# Varying a minibinder against a DUF2059 protein

The target is a DUF2059 domain-containing protein from Comamonadaceae.

Target sequence: MKSWILAAALGMTAIAPASAQTTQALAYKLAEVTVGENFKDVKVLIDGAFDNLQKTAAASGKSDRTLEIWVEEMKNAMNRENFIKVIGDVWARDMTRDELQQALDFVTSPVGRKFQMASETVKSPRNLAPIFRDACDRAKSRVTAAGGKATDLDAACSQFR

Starting binder: SKLDELAAALEAAPSNSSADSLINYIKSLIKALEDNDNPTPEELGEAMMLELFAAVKFGAGVDLSNEDIKKEINDLNKKLSKVFIDKM

The predicted pose of the binder on its target:
Amino acid sequence: MKSWILAAALGMTAIAPASAQTTQALAYKLAEVTVGENFKDVKVLIDGAFDNLQKTAAASGKSDRTLEIWVEEMKNAMNRENFIKVIGDVWARDMTRDELQQALDFVTSPVGRKFQMASETVKSPRNLAPIFRDACDRAKSRVTAAGGKATDLDAACSQFR
Amino acid sequence: SKLDELAAALEAAPSNSSADSLINYIKSLIKALEDNDNPTPEELGEAMMLELFAAVKFGAGVDLSNEDIKKEINDLNKKLSKVFIDKM
Repeated sequence: MKSWILAAALGMTAIAPASAQTTQALAYKLAEVTVGENFKDVKVLIDGAFDNLQKTAAASGKSDRTLEIWVEEMKNAMNRENFIKVIGDVWARDMTRDELQQALDFVTSPVGRKFQMASETVKSPRNLAPIFRDACDRAKSRVTAAGGKATDLDAACSQFR
Repeated sequence: SKLDELAAALEAAPSNSSADSLINYIKSLIKALEDNDNPTPEELGEAMMLELFAAVKFGAGVDLSNEDIKKEINDLNKKLSKVFIDKM
């Protein structure tokens, strides 16, 4: 994106229908929606890593005030607002206003929400089990035809029932 | 370097990765540090940042209500912490 185009977009709403948003504002809004509830789980993993580091240092006799201060500042810096800013800044740099608007419209639409939910459902063991169950049935048939015992596969195959 | 290879692998990994992606990545970090007898402070810092970036990238795919996954990740974090502290 050329710098004069960005400056014109930031300073000019002369053709603006109501509610037009800047590239930067759209990027931050998209980042907020996308980061959403997933940040809580990411934060748990991050805090757990730092907590384990502190506990290990203490158990090894290597904990000191410098390490404690550093861990505290790192944990505080890994917050939702900082992640939204980083992600939004990258998207505002790399995406156009129209692309950001289209992405935001999709992810907040009923079809966008349904697509996200459907995508998570595909990964469930219940939906994937038929693939592996069919492979197990064919493997048992081939083992029997080769003179083996199909029941030798029962333990490996039972998890797909 | 091995850490540079792991950084490239993290960048290339798909965003819809699973808990196995995080688990395997932490295992690779542990291996890379264990194989480096005398890492520089810069190498230790890179490895710590790669752990954080992996948690950010793969963490949304981790089901923390699954206690076996939670325990495995926690046990790996303890092992990685031990390697960091021993080499500091």

Every structure and outcome here is a computed prediction, with no measurement behind it.

1. Q: Does the binder's Ile85Tyr variant gain or lose affinity? A: It loses predicted affinity, so the starting design remains the incumbent. Ile85, on helix 4, nestles against target Leu53, Thr56, Ala57 and Lys62, and its backbone hydrogen-bonds to that lysine. Tyrosine yields no reliable model of the complex, perhaps because its ring is too bulky here.

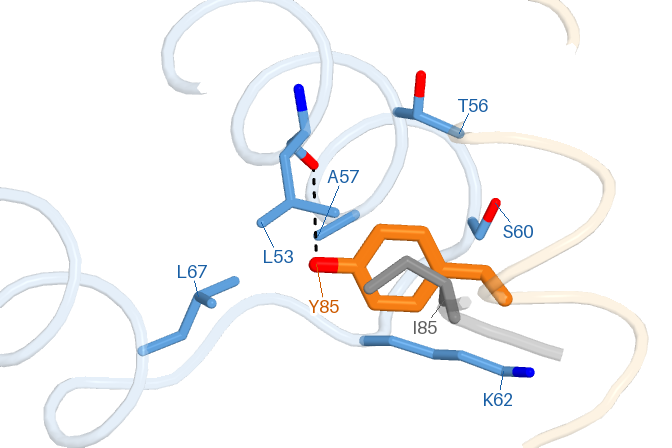
Ile85Tyr, with the old side chain gray, the new one orange, and target Leu53, Thr56, Ala57, Ser60, Lys62 and Leu67 blue. The close-ups each come from a single predicted structure, whose polar contacts are dashed; the discussion ignores those that don't recur across predictions.

2. Q: Will Met49Phe let the binder engage the target more strongly? A: No, about as strongly in the prediction, so Met49 stays. This helix 3 methionine only grazes target Met74. Phenylalanine makes fuller contact, without evident benefit.

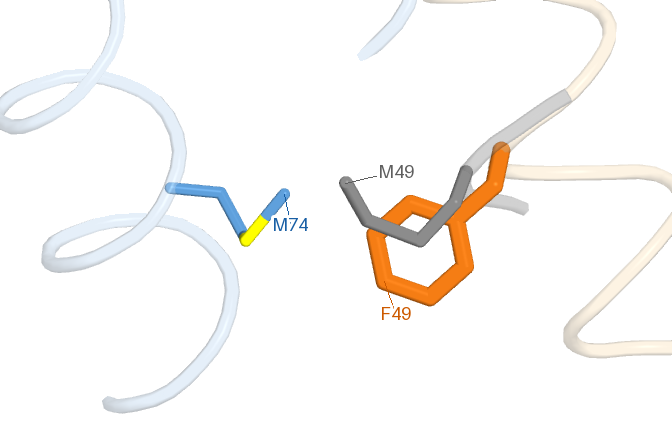
Met49Phe beside target Met74.

3. Q: Is Val62Glu with Ile85Thr a help, a hindrance or neither? A: A hindrance to predicted binding, and both are dropped. The binder's loop residue Val62 rests on target Leu45, and Ile85 on the patch around target Leu53. The variant cannot be placed with confidence. Both changes make greasy contacts more polar, so either could be responsible.

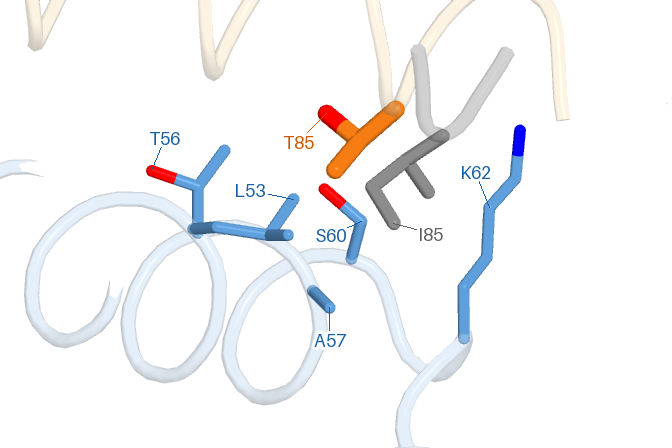
Ile85Thr with target Leu53, Thr56, Ala57 and Lys62.

4. Q: Does affinity rise or fall with Ala55Gly and Ala60Ile? A: Predicted affinity falls, and the incumbent stands. On binder helix 3, Ala55 brushes target Val42, Leu45 and Ile46, while Ala60 meets target Asn38. No dependable bound structure emerges afterward. Glycine may loosen the helix, or isoleucine may crowd the interface.

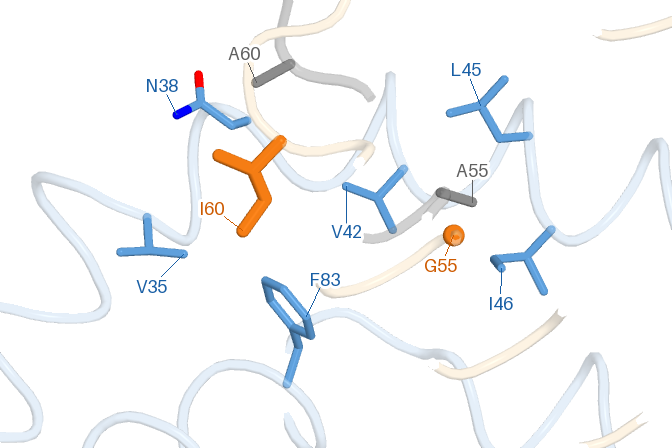
Ala55Gly and Ala60Ile near target Asn38, Val42, Leu45 and Ile46.

5. Q: Will Ile73Trp strengthen the binder's hold? A: No, modelled binding is about the same, so Ile73 stays. Either side chain reaches from helix 4 to target Leu45. With tryptophan, binder Leu64 leaves target Asp41 and binder Asn74 loses its hydrogen bond to target Asn52, apparently at little net cost.

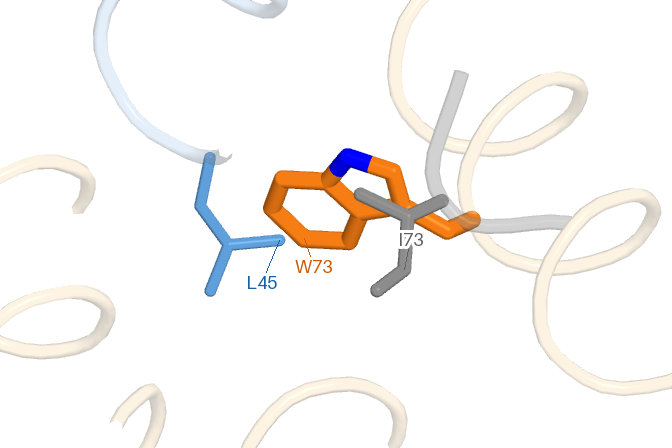
Ile73Trp beside target Leu45.

6. Q: What is the verdict on Asp86Thr: help, hindrance or neither? A: Neither, really, for predicted binding, and it is set aside. Both residues only skim target Lys62 from helix 4, which suggests a peripheral position.

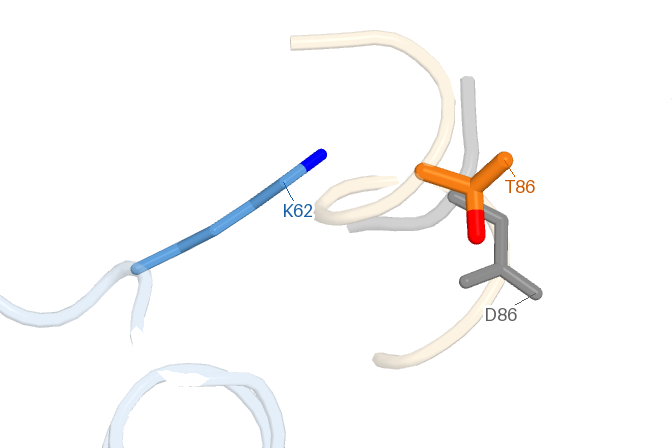
Asp86Thr beside target Lys62.

7. Q: Does the Asn77Phe variant gain or lose affinity? A: Neither; computed affinity is essentially unchanged, and the incumbent stays. Asn77, on helix 4, lies against target Ala49 and Asn52. Phenylalanine keeps both and adds target Leu45, but binder Ile73 loses that same leucine, so the effects may cancel.

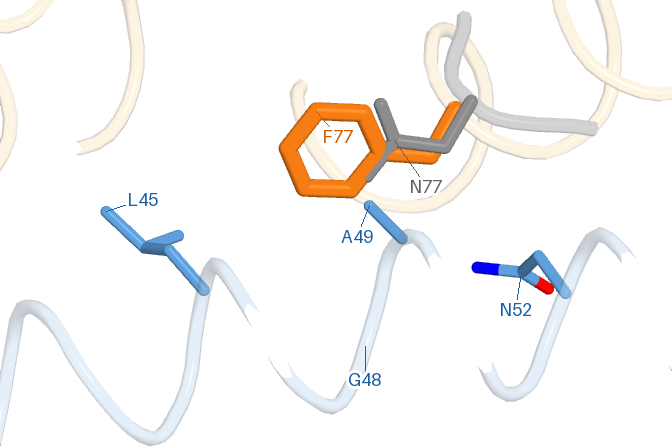
Asn77Phe with target Leu45, Gly48, Ala49 and Asn52.

8. Q: Will Val56Leu with Asn77Lys make the binder engage more strongly? A: No, far less strongly by prediction, and neither is kept. Val56, on helix 3, contacts target Phe83, while binder Asn77 meets target Ala49 and Asn52. The variant has no trustworthy docked arrangement. Burying lysine's charge could be costly, though this pairing cannot separate the changes.

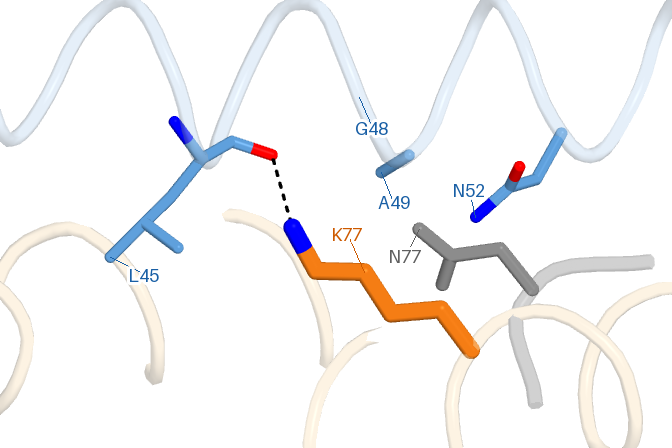
Asn77Lys with target Leu45, Gly48, Ala49 and Asn52.

9. Q: Does Leu64Tyr help or hinder? A: Neither, in the prediction, so Leu64 remains. This loop leucine touches target Asp41 and Val44, and tyrosine keeps only the aspartate. Binder Ala60 also loses target Asn38, and binder Val62 and Ile73 lose target Leu45. The contacts do not explain the even result.

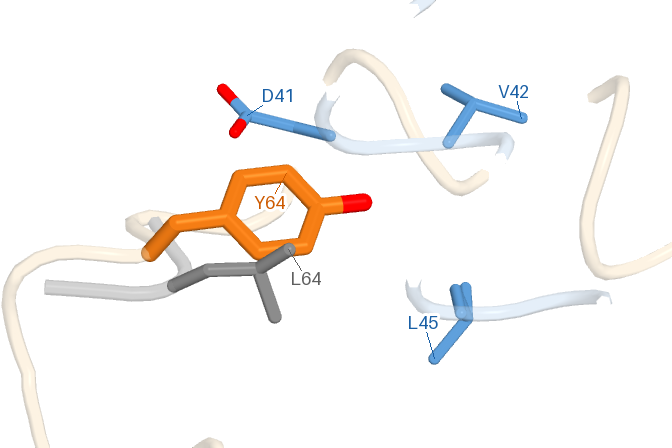
Leu64Tyr, with the old binder laid onto the new pose, near target Asp41, Val42 and Leu45.

10. Q: Is affinity gained or lost with Met48Phe? A: Predicted affinity is gained, and this variant becomes the incumbent. Met48, on helix 3, leans on target Trp70 alone. Phenylalanine also reaches target Ala49, Phe50 and Leu53, and binder Met49 settles against target Met74. A rigid, nonpolar ring seems to fill this hydrophobic patch more completely.

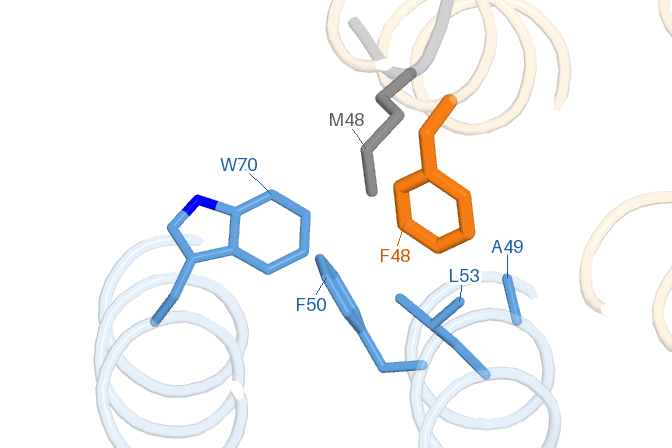
Met48Phe among target Ala49, Phe50, Leu53 and Trp70.

11. Q: Will Leu64Ala with Lys82Ser tighten binding? A: No, modelled binding weakens, and both are discarded. Shortening binder Leu64 removes its contacts with target Asp41 and Val44, leaving no lasting replacement. Position 82, on helix 4, hardly reaches target Thr56 either way. Lost loop packing is the likelier cause, though it is not tested alone.

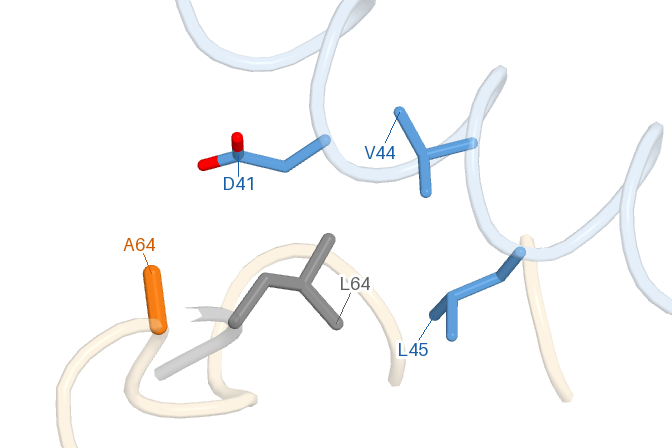
Leu64Ala with target Asp41, Val44 and Leu45.

12. Q: Is Asp86Glu a help, a hindrance or neither? A: Neither for computed binding, so Asp86 stays. The longer acid might seem suited to a salt bridge with target Lys62, but its contact is just as glancing as aspartate's.

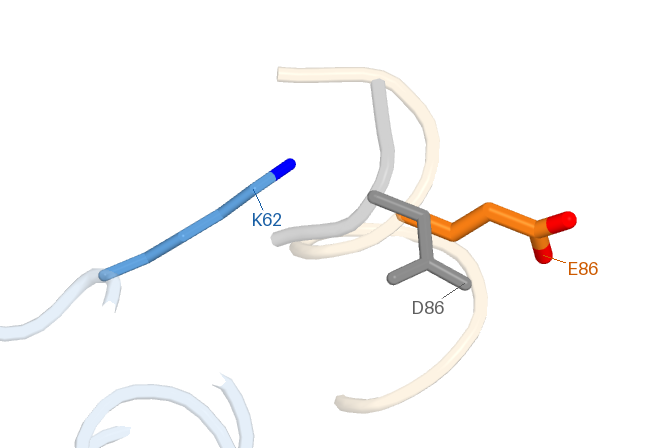
Asp86Glu beside target Lys62.

13. Q: Does the Phe48Tyr variant gain or lose affinity? A: It loses predicted affinity, and Phe48 is retained. Tyrosine holds on to target Phe50 and Leu53 but gives up target Ala49 and Trp70. Its added hydroxyl probably sits poorly in these nonpolar surroundings and shifts the ring.

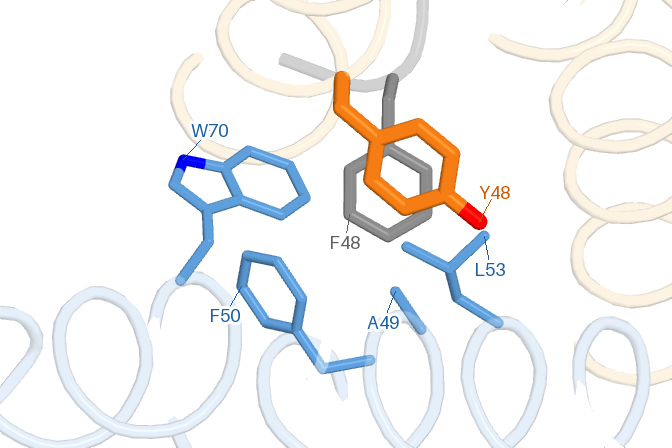
Phe48Tyr among target Ala49, Phe50, Leu53 and Trp70.

14. Q: Will Val56Leu with Asn77Trp give a stronger grip? A: No, the modelled grip is about as strong, and neither is adopted. Leu56 keeps target Phe83 and adds target Ile46. In the incumbent, Asn77 meets only target Asn52; tryptophan adds target Leu45, Gly48 and Ala49, plus a hydrogen bond to that leucine's backbone. Binder Glu51 gains target Ala49, and binder Ser81 replaces Lys78 against target Asn52. The extra contacts bring no evident gain. Leu56 being tolerated here hints that lysine was the trouble in variant 8, although the backgrounds differ.

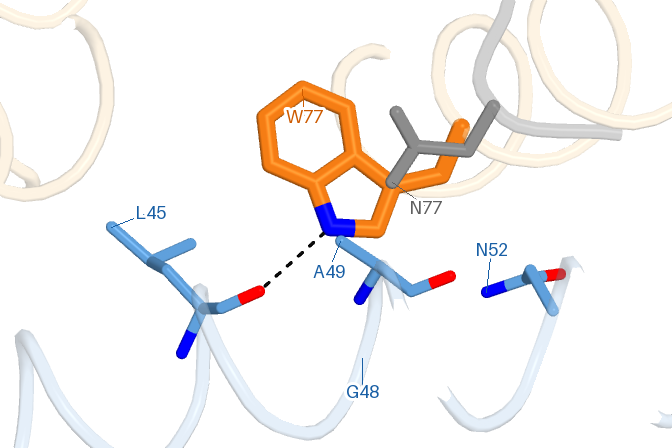
Asn77Trp with target Leu45, Gly48, Ala49 and Asn52.

15. Q: What is the verdict on Leu52Ile? A: A help to predicted binding, making this the new incumbent. From helix 3, isoleucine keeps leucine's contacts with target Phe50 and Met78 and adds target Ile46. Binder Met49, Val56 and Leu64 gain target Trp70, Ile46 and Leu45, respectively. Branching nearer the backbone may let the whole face seat more snugly.

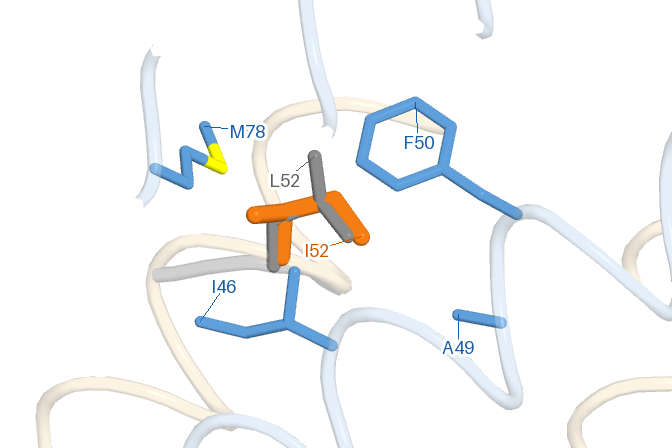
Leu52Ile among target Ile46, Ala49, Phe50 and Met78.

16. Q: Does affinity rise or fall with Asn77Ser and Phe84Ile? A: Predicted affinity rises, and both helix 4 changes join the incumbent. Ser77 trades packing against target Ala49 and Asn52 for a hydrogen bond to that asparagine. Ile84 only brushes target Leu53, where phenylalanine rested firmly. Binder Glu51 gains target Ala49, while binder Ile52 and Ile73 lose target Ile46 and Leu45, respectively. The new bond may matter, but neither change can be credited alone.

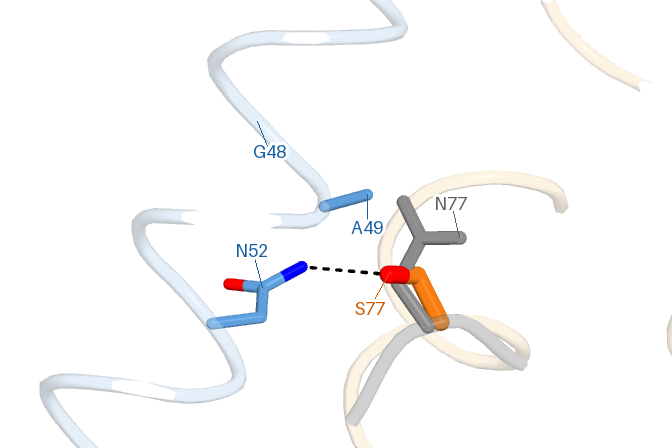
Asn77Ser with target Gly48, Ala49 and Asn52.

17. Q: Will Gly59Trp with Ser81Asn let the binder engage more strongly? A: No, far less strongly in the prediction, so both are rejected. Gly59, on helix 3, grazes target Val42 and Leu45, whereas tryptophan presses on the valine. On helix 4, Ser81 touches target Leu53 and Thr56 and hydrogen-bonds to the leucine's backbone. Asparagine bonds to the backbone of target Ala49 instead and touches target Asn52 and Leu53. Binder Glu51 and Ala60 lose target Ala49 and Asn38, respectively. Either larger residue could be wedging the surfaces out of alignment.

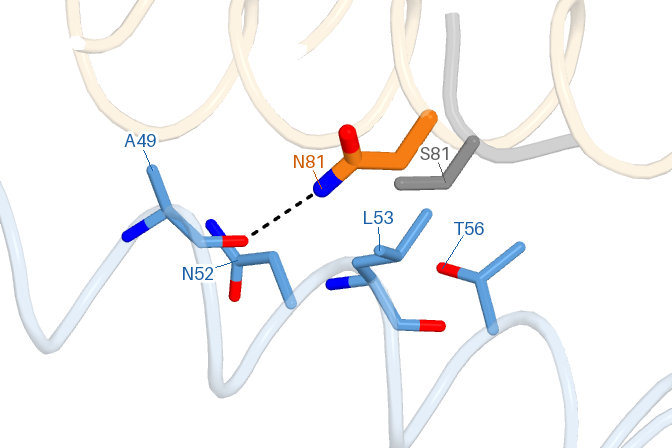
Ser81Asn with target Ala49, Asn52, Leu53 and Thr56.

The best design overall is variant 16, which carries Met48Phe, Leu52Ile, Asn77Ser and Phe84Ile and is predicted to bind far better than the start.

Final binder: SKLDELAAALEAAPSNSSADSLINYIKSLIKALEDNDNPTPEELGEAFMLEIFAAVKFGAGVDLSNEDIKKEINDLSKKLSKVIIDKM

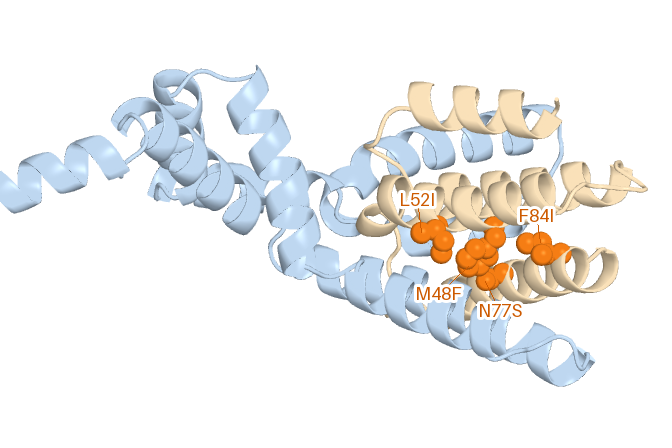
The final complex, with the target pale blue, the binder pale orange, and side chains that differ from the start as orange spheres.

For this target, the predictions favor a closely fitted hydrophobic face on binder helix 3. That means phenylalanine at 48 against target Ala49, Phe50, Leu53 and Trp70, and isoleucine at 52 against target Phe50 and Met78, flanked by binder Met49 and Val56. In the binder's loop, nonpolar Val62 and Leu64 cover the area around target Leu45.

On helix 4, they favor compact polar residues, with Asn74 and Ser77 hydrogen-bonding to target Asn52, and binder Ser81 to the backbone of target Leu53. The support for binder Ser77 comes only alongside Ile84. Next door, Ile85 supplies a branched, nonpolar contact with target Leu53, Thr56, Ala57 and Lys62.

The predictions disfavor tyrosine at binder positions 48 and 85. Paired changes also caution, less specifically, against polar residues at 62 and 85, lysine at 77, trimming 55 or 64, and enlarging 59, 60 or 81. Extra bulk at 49, 73 or 77 brings no predicted gain, suggesting that fit matters more here than size.